The surface we are looking at is made mostly of loops, with a short stretch of helix and a strand beside them. It belongs to the phenylacetate-CoA oxygenase subunit PaaJ, from the Terrabacteria group, and a 66-residue minibinder covers it with its first and third helices.

Here is the target: MVRAAAIAAEVRDPEMPMLTLADLGVLRGVEERGRTVVVTITPTYSGCPAMATMRDDLVHRLADAGYAARVEVSLTPAWSSDWITERGRQALRDHGLSAPGPAPRRAGPIPLTLLPTARAVTCPRCGSVRTELTSEYGATACKALYRCAGCLEPFEHVKEI

And here is the starting binder: SEEREVAALWQELHYYMRRLENGERPSRREVRRFFRRAHRFMRRHPDNPFVDFLRQALRQLARRLQ

This is the structural model for those sequences.
């Protein structure tokens, strides 16, 4: 018998489909009461468009298993890139993305955009630290675009939040 | 755009929650401006799929500010 928590843990981020909600640290809780389920998620900094897709996928998969599901949002605590699991970080690297380093612990002014961390971003393909930021924005606001001077390949870096 | 506007509201909301977690309290003025912007968005775009999430998040922020 498949538990609701196991089903919810298989849902993936539509923007980074190599990552499950569990890998991202977005899945905060699954409470099962008979055939009803409340799934609690904490959205990422820039994942708002993807959240509706993830909610719909959660509800659909749980309905296929016989559950009536509701998805709730919690911002306590707010999501941090530190919550990405090591399995998630490896999945990022396996797909050519650079995983985030430690998240900053400061409260600062409201950023107009997220900026990537210091220049010590390691190329996920060849391991070189000779990498350069080429755009503050990759495919999404949570990513930045880099170029490796070692292997000459572009890659995306997932920003620290 | 509508998509860009909701993303900005969400990013600012996340930022307020992080400030509160760190013991910082936003000013009443910036909070009022933010809530007005968020409610205006929800009035202008009632069928946007993120309105329910924003409503939930604003309630949580309001509780933290009290």
């Amino acid at each position: 018998m498949v538990r609701a928590a196991a089903i919810a843990a298989e849902v993936r981020d539509p923007e980074m489909p190599m990552l499950t909600l569990a890998d991202l640290g977005v899945l905060r809780g699954v409470e099962e009461r008979g055939r009803t389920v409340v799934v609690t998620i904490t959205p990422t900094y820039s994942g708002c468009p993807a959240m509706a897709t993830m909610r719909d996928d959660l509800v659909h998969r749980l309905a296929d298993a016989g559950y009536a599901a509701r998805v709730e949002v919690s911002l306590t605590p707010a999501w941090s890139s530190d919550w990405i699991t090591e399995r998630g970080r490896q999945a990022l690297r396996d797909h050519g993305l650079s995983a985030p380093g430690p998240a900053p612990r400061r409260a600062g002014p409201i950023p107009l955009t997220l900026l990537p961390t210091a220049r010590a971003v390691t190329c996920p393909r060849c391991g070189s630290v000779r990498t350069e930021l080429t755009s503050e924005y990759g495919a999404t606001a949570c990513k930045a675009l880099y170029r490796c001077a070692g292997c000459l390949e572009p890659f995306e870096h997932v920003k620290e939040i | 755009s509508e998509e860009r506007e909701v993303a900005a509201l969400w990013q600012e909301l996340h930022y307020y929650m992080r400030r509160l977690e760190n013991g910082e309290r936003p000013s009443r003025r910036e909070v009022r401006r933010f809530f007005r912007r968020a409610h205006r968005f929800m009035r202008r775009h009632p069928d946007n799929p993120f309105v329910d999430f924003l409503r939930q998040a604003l309630r949580q922020l309001a509780r933290r500010l009290q």

Every structure and every effect of a mutation that follows is computed, not measured. Each step starts from the best design so far, which we will call the template.

We begin with Trp10Arg, on the binder's first helix: predicted binding worsens sharply. The tryptophan lies against target Pro43, Cys48 and Leu75 and hydrogen-bonds to the backbone of Thr44. With arginine, the model cannot place the binder reliably. A flexible, charged side chain is probably a poor substitute for a broad ring on this largely nonpolar patch.

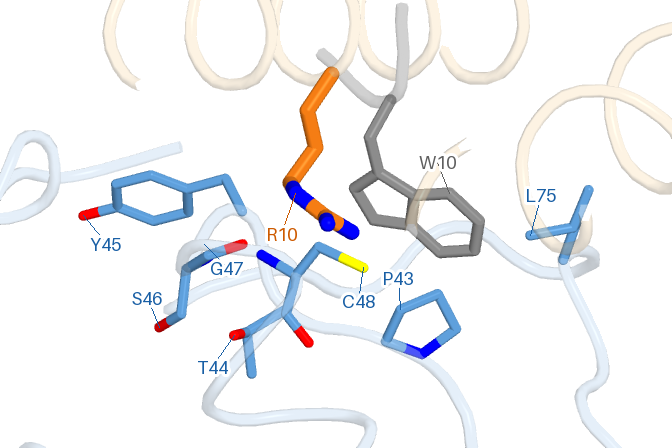
Trp10Arg near target Pro43, Thr44, Cys48 and Leu75, with the old side chain in gray, the new one in orange and target residues in blue. These views use one predicted model apiece and draw its polar contacts as dashes; the text counts only contacts that most of the models share.

Together, the Leu13Asn and Glu21Leu mutations are predicted to compromise affinity. In the template, Leu13 touches target Leu75, while Glu21 rests on target Pro77 and Ala78 and hydrogen-bonds to the Ala78 backbone. The variant has no dependable placement. One mutation makes a greasy contact polar and the other removes a hydrogen-bonding group, so either could be responsible.

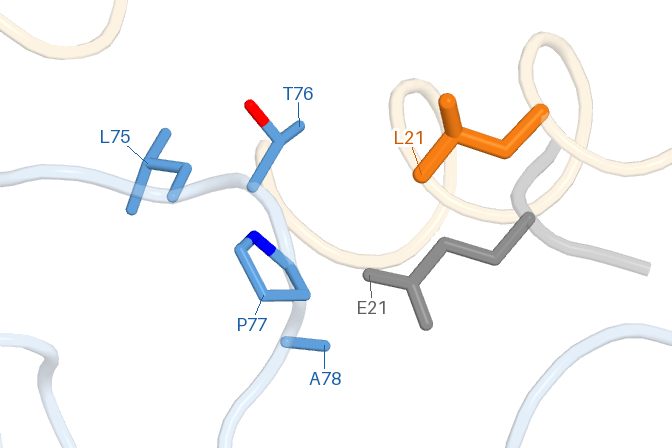
Glu21Leu beside the target loop from Leu75 to Ala78.

From what the model says, Gln11Met likely enhances binding. Both side chains lie against target Tyr45, but methionine is more hydrophobic and may suit the aromatic ring better. Nearby, binder His14 and Arg18 gain contacts with target Trp79, and binder Tyr15 trades target Gly108 and Pro109 for Ile161. This variant becomes the template.

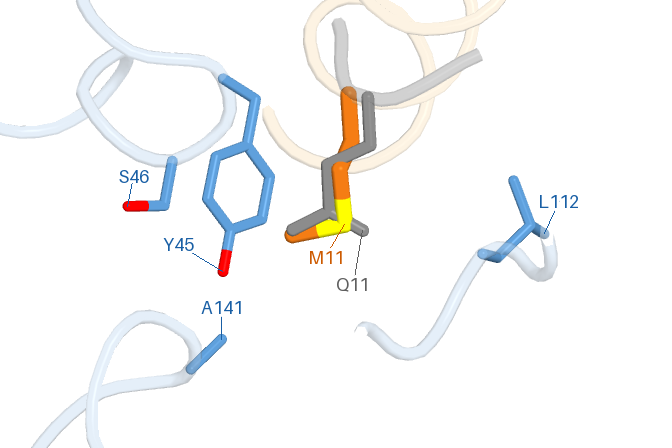
Gln11Met with target Tyr45, Ser46, Leu112 and Ala141.

The variant carrying His14Leu and Glu21Met loses predicted affinity. Binder His14 sits among target Tyr45, Ala78 and Trp79 and hydrogen-bonds to the Trp79 backbone, whereas leucine only grazes the surface. Binder Met21 meets target Thr76 in place of Pro77 and Ala78. Both positions give up a bond to the target backbone, which plausibly explains the loss, though we cannot divide the blame.

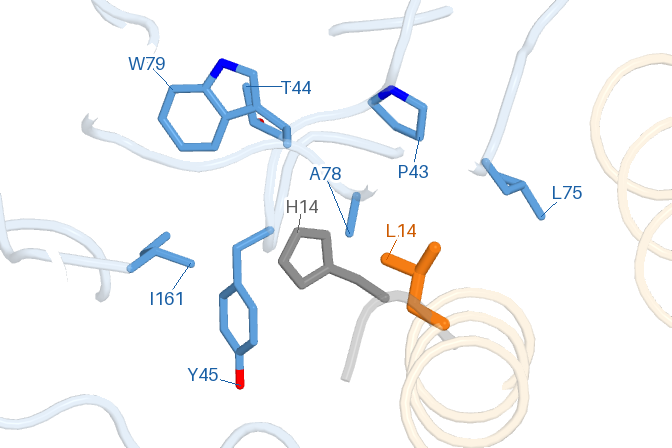
His14Leu among target Tyr45, Leu75, Ala78 and Trp79.

If Glu21Gln and Phe53Ile were made, binding would be expected to suffer severely. The glutamine keeps the hydrogen bond to target Ala78. On the binder's third helix, Phe53 spans target Met51, Arg55 and Val73, but isoleucine reaches only Met51. That points toward the missing ring, although this step does not test it alone.

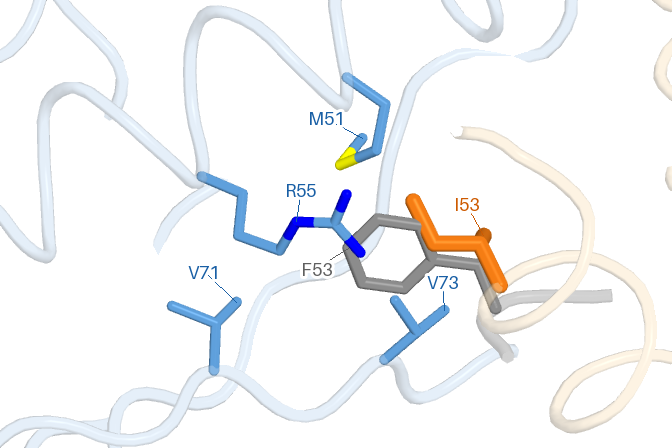
Phe53Ile facing target Met51, Arg55, Val71 and Val73.

The Trp10Ile variant is expected to bind far more weakly than the template. In this template, the tryptophan touches target Tyr45 and Met51 as well as Pro43, Cys48 and Leu75. Isoleucine leaves the model without a convincing complex. It is hydrophobic but short and branched, which suggests that greasiness alone is not enough here.

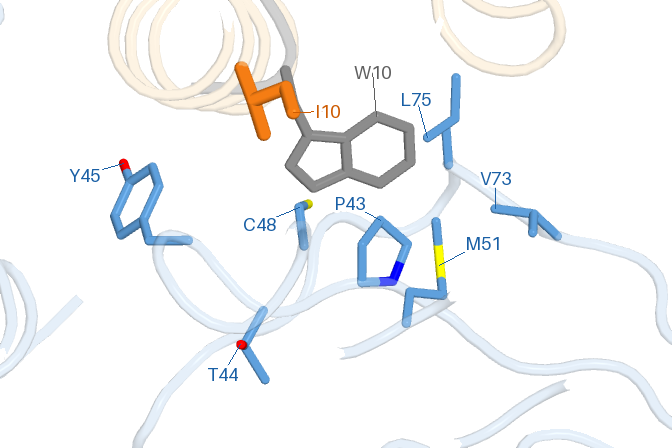
Trp10Ile with target Pro43, Tyr45, Cys48, Met51 and Leu75.

Next it is Trp10Met that concerns us: modelled binding worsens greatly. This time we have a complex to inspect, and of the tryptophan's target partners, methionine retains only Pro43. The hydrogen bond to target Thr44 is gone too. A slender chain apparently cannot cover what the indole ring covers.

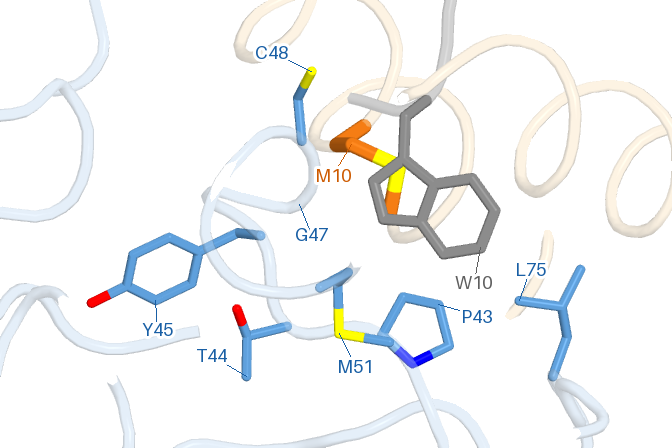
Trp10Met with target Pro43, Thr44, Cys48 and Met51.

The Glu21Ala mutation is expected to reduce affinity for the target. Glutamate reaches target Pro77 and the backbone of Ala78, while alanine makes no lasting contact at all. Because this mutation comes alone, it is our most direct evidence that reaching this loop from binder position 21 is worth something.

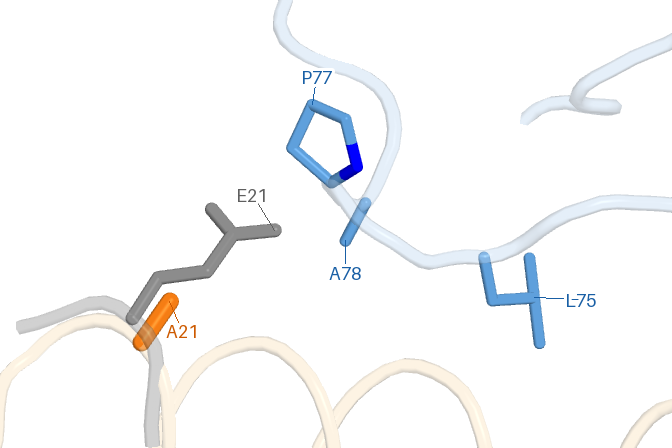
Glu21Ala opposite target Leu75, Pro77 and Ala78.

According to the model, Trp10Phe with Arg18Gln likely diminishes binding a great deal. In the template, Arg18 touches target Ala78 and Ile161 and hydrogen-bonds to the backbones of Trp79 and Ile161. Glutamine is shorter and uncharged, and phenylalanine lacks both the breadth of tryptophan and its ring NH. The variant cannot be positioned with confidence, so the contacts do not tell us which loss matters more.

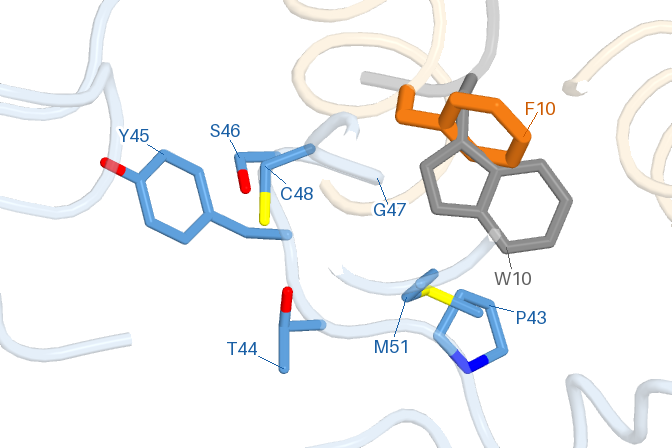
Trp10Phe beside target Met51 and the stretch from Pro43 to Cys48.

The Glu24Leu variant of the binder loses affinity in the prediction. This position is in the loop after the first helix, and both side chains touch target Gly108. Elsewhere, binder His14 loses its packing against target Trp79, and other first-helix contacts reshuffle. The contacts offer no clear cause.

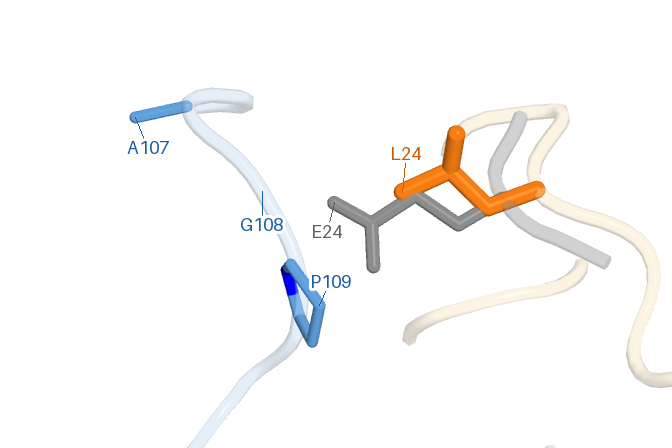
Glu24Leu next to target Ala107, Gly108 and Pro109.

Were Trp10Met and His14Val made together, the prediction is that binding would be badly impaired. No trustworthy arrangement of the two proteins emerges. Neither new side chain can form the hydrogen bonds that the old ones make to target Thr44 and Trp79. Trp10Met is already very costly alone, so we learn little here about the valine.

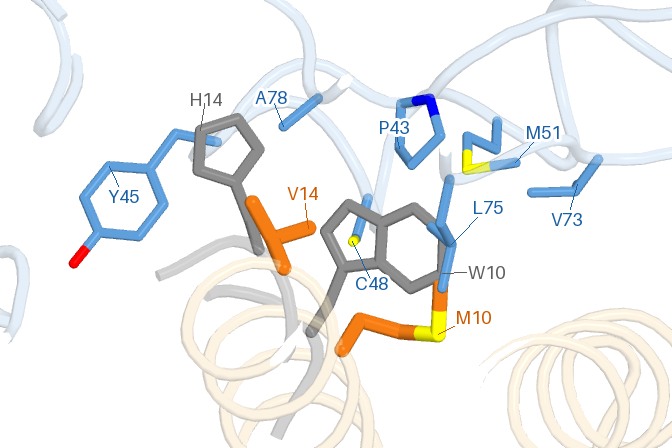
Trp10Met and His14Val with target Pro43, Tyr45, Cys48, Leu75 and Ala78.

The Arg18Lys variant is predicted to show stronger binding than the template. Lysine keeps the positive charge, the contacts with target Ala78 and Ile161, and the hydrogen bond to the Trp79 backbone. It gives up the bond to target Ile161 and adds packing against Ile110. Its slimmer tip may fit more easily between these loops. We carry Lys18 forward along with Met11.

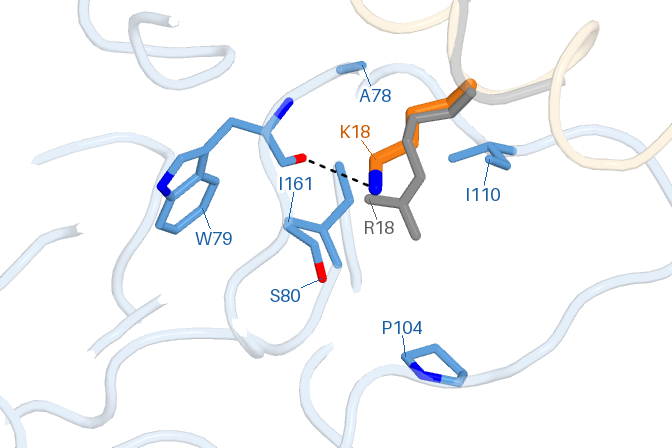
Arg18Lys among target Ala78, Trp79, Ile110 and Ile161.

Now we take His14Val by itself: predicted binding worsens. Valine still touches target Tyr45 and picks up Leu75, but it loses Ala78 and Trp79, including the backbone hydrogen bond. As with leucine earlier, a nonpolar side chain seems unable to replace the histidine's polar link to this loop.

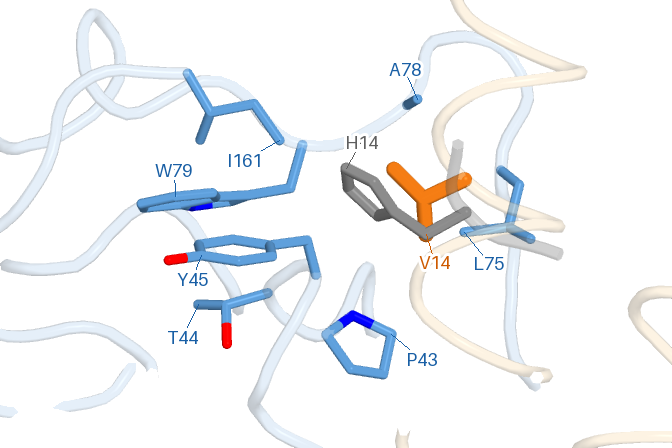
His14Val with target Tyr45, Leu75, Ala78 and Trp79.

The paired Met11Arg and His14Asn mutations heavily compromise computed affinity. In the template, Met11 lies on target Tyr45 and Ser46, and His14 bridges target Tyr45 and Trp79. The model finds no settled position for the variant. Disturbing both of these neighbors of the tyrosine may be too much, but their separate effects are unknown.

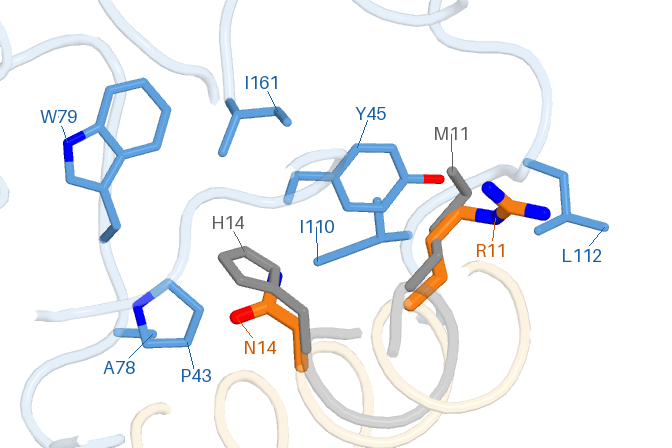
Met11Arg and His14Asn near target Tyr45, Ala78, Trp79 and Leu112.

Going by the model, Glu24Asp with Phe53Tyr likely diminishes binding. The aspartate leaves target Pro109 for Ala107 and a hydrogen bond to the Gly108 backbone. The tyrosine keeps target Met51, Arg55 and Val73 but loses Val71, and the backbone of binder Pro49 loses its bond to target Arg55. The added hydroxyl may sit awkwardly on this mostly nonpolar patch, though the shortened loop side chain could also be the cause.

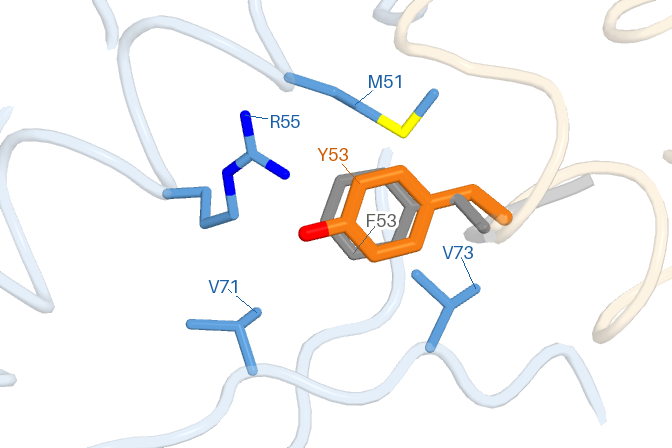
Phe53Tyr facing target Met51, Arg55, Val71 and Val73.

The variant with Met17Phe and Phe50Asp gains predicted affinity. Binder Phe17 keeps the methionine's contact with target Leu75 and extends to Thr76. Binder Asp50 touches only target Cys48, where phenylalanine also covers Pro49, Met51 and Ala52. Farther off, binder Asn22 and Glu24 gain hydrogen bonds to the backbones of target Gly108 and Ile110, while binder Trp10 loses target Tyr45, Leu75 and its bond to Thr44. The benefit may come from this broader resettling, and neither mutation can claim it alone. Both are kept.

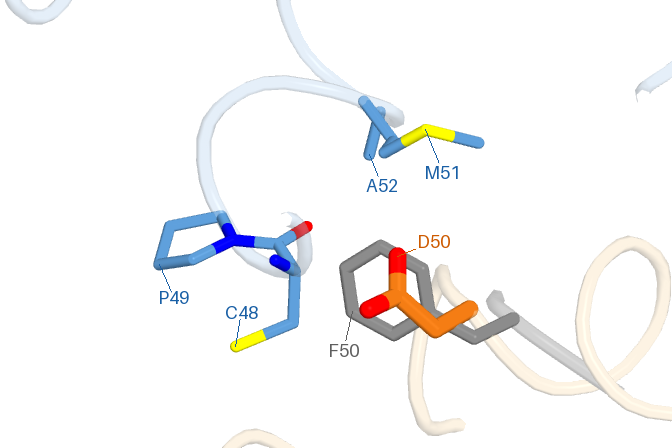
Phe50Asp beside target Cys48, Pro49, Met51 and Ala52.

That gives us the best design overall, which carries Gln11Met, Met17Phe, Arg18Lys and Phe50Asp. It is predicted to bind far better than the starting binder, and its interface is modelled with confidence.

Its sequence is: SEEREVAALWMELHYYFKRLENGERPSRREVRRFFRRAHRFMRRHPDNPDVDFLRQALRQLARRLQ

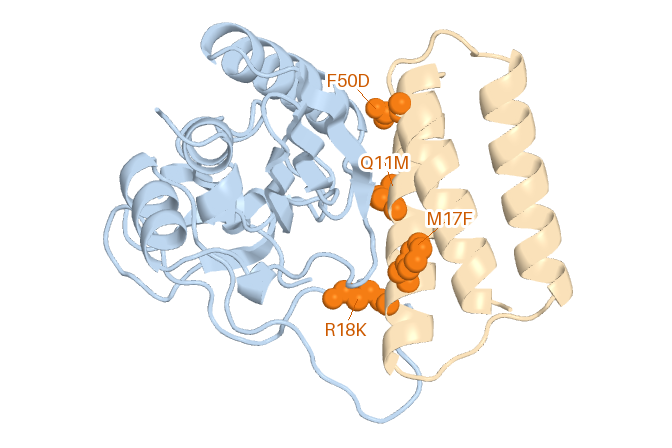
The whole final complex, with the target in pale blue, the binder in pale orange and the side chains that differ from the start as orange spheres.

So what does this target want from a binder? Above all, the predictions favor tryptophan at binder position 10, set against target Pro43, Cys48 and Met51. Along the same helix they favor methionine at 11, on target Tyr45, and a row of polar side chains that reach the target backbone: histidine at 14 and lysine at 18 for Trp79, and glutamate at 21 for Ala78.

On the third helix, they favor phenylalanine at 53 across target Met51, Arg55, Val71 and Val73. Binder Gln56 and Gln60 hydrogen-bond along the target strand, though no step tests them. Phenylalanine at 17 and aspartate at 50 are supported only as a pair, and glutamate remains the best-supported choice at loop position 24.

The predictions argue against smaller or charged residues at binder position 10, aliphatic residues at 14, alanine at 21 and leucine at 24. With less certainty, since neither is tried alone, they also discourage isoleucine or tyrosine at 53. The favored pattern is broad rings on the target's nonpolar patches, with polar side chains long enough to reach the exposed backbone of its loops.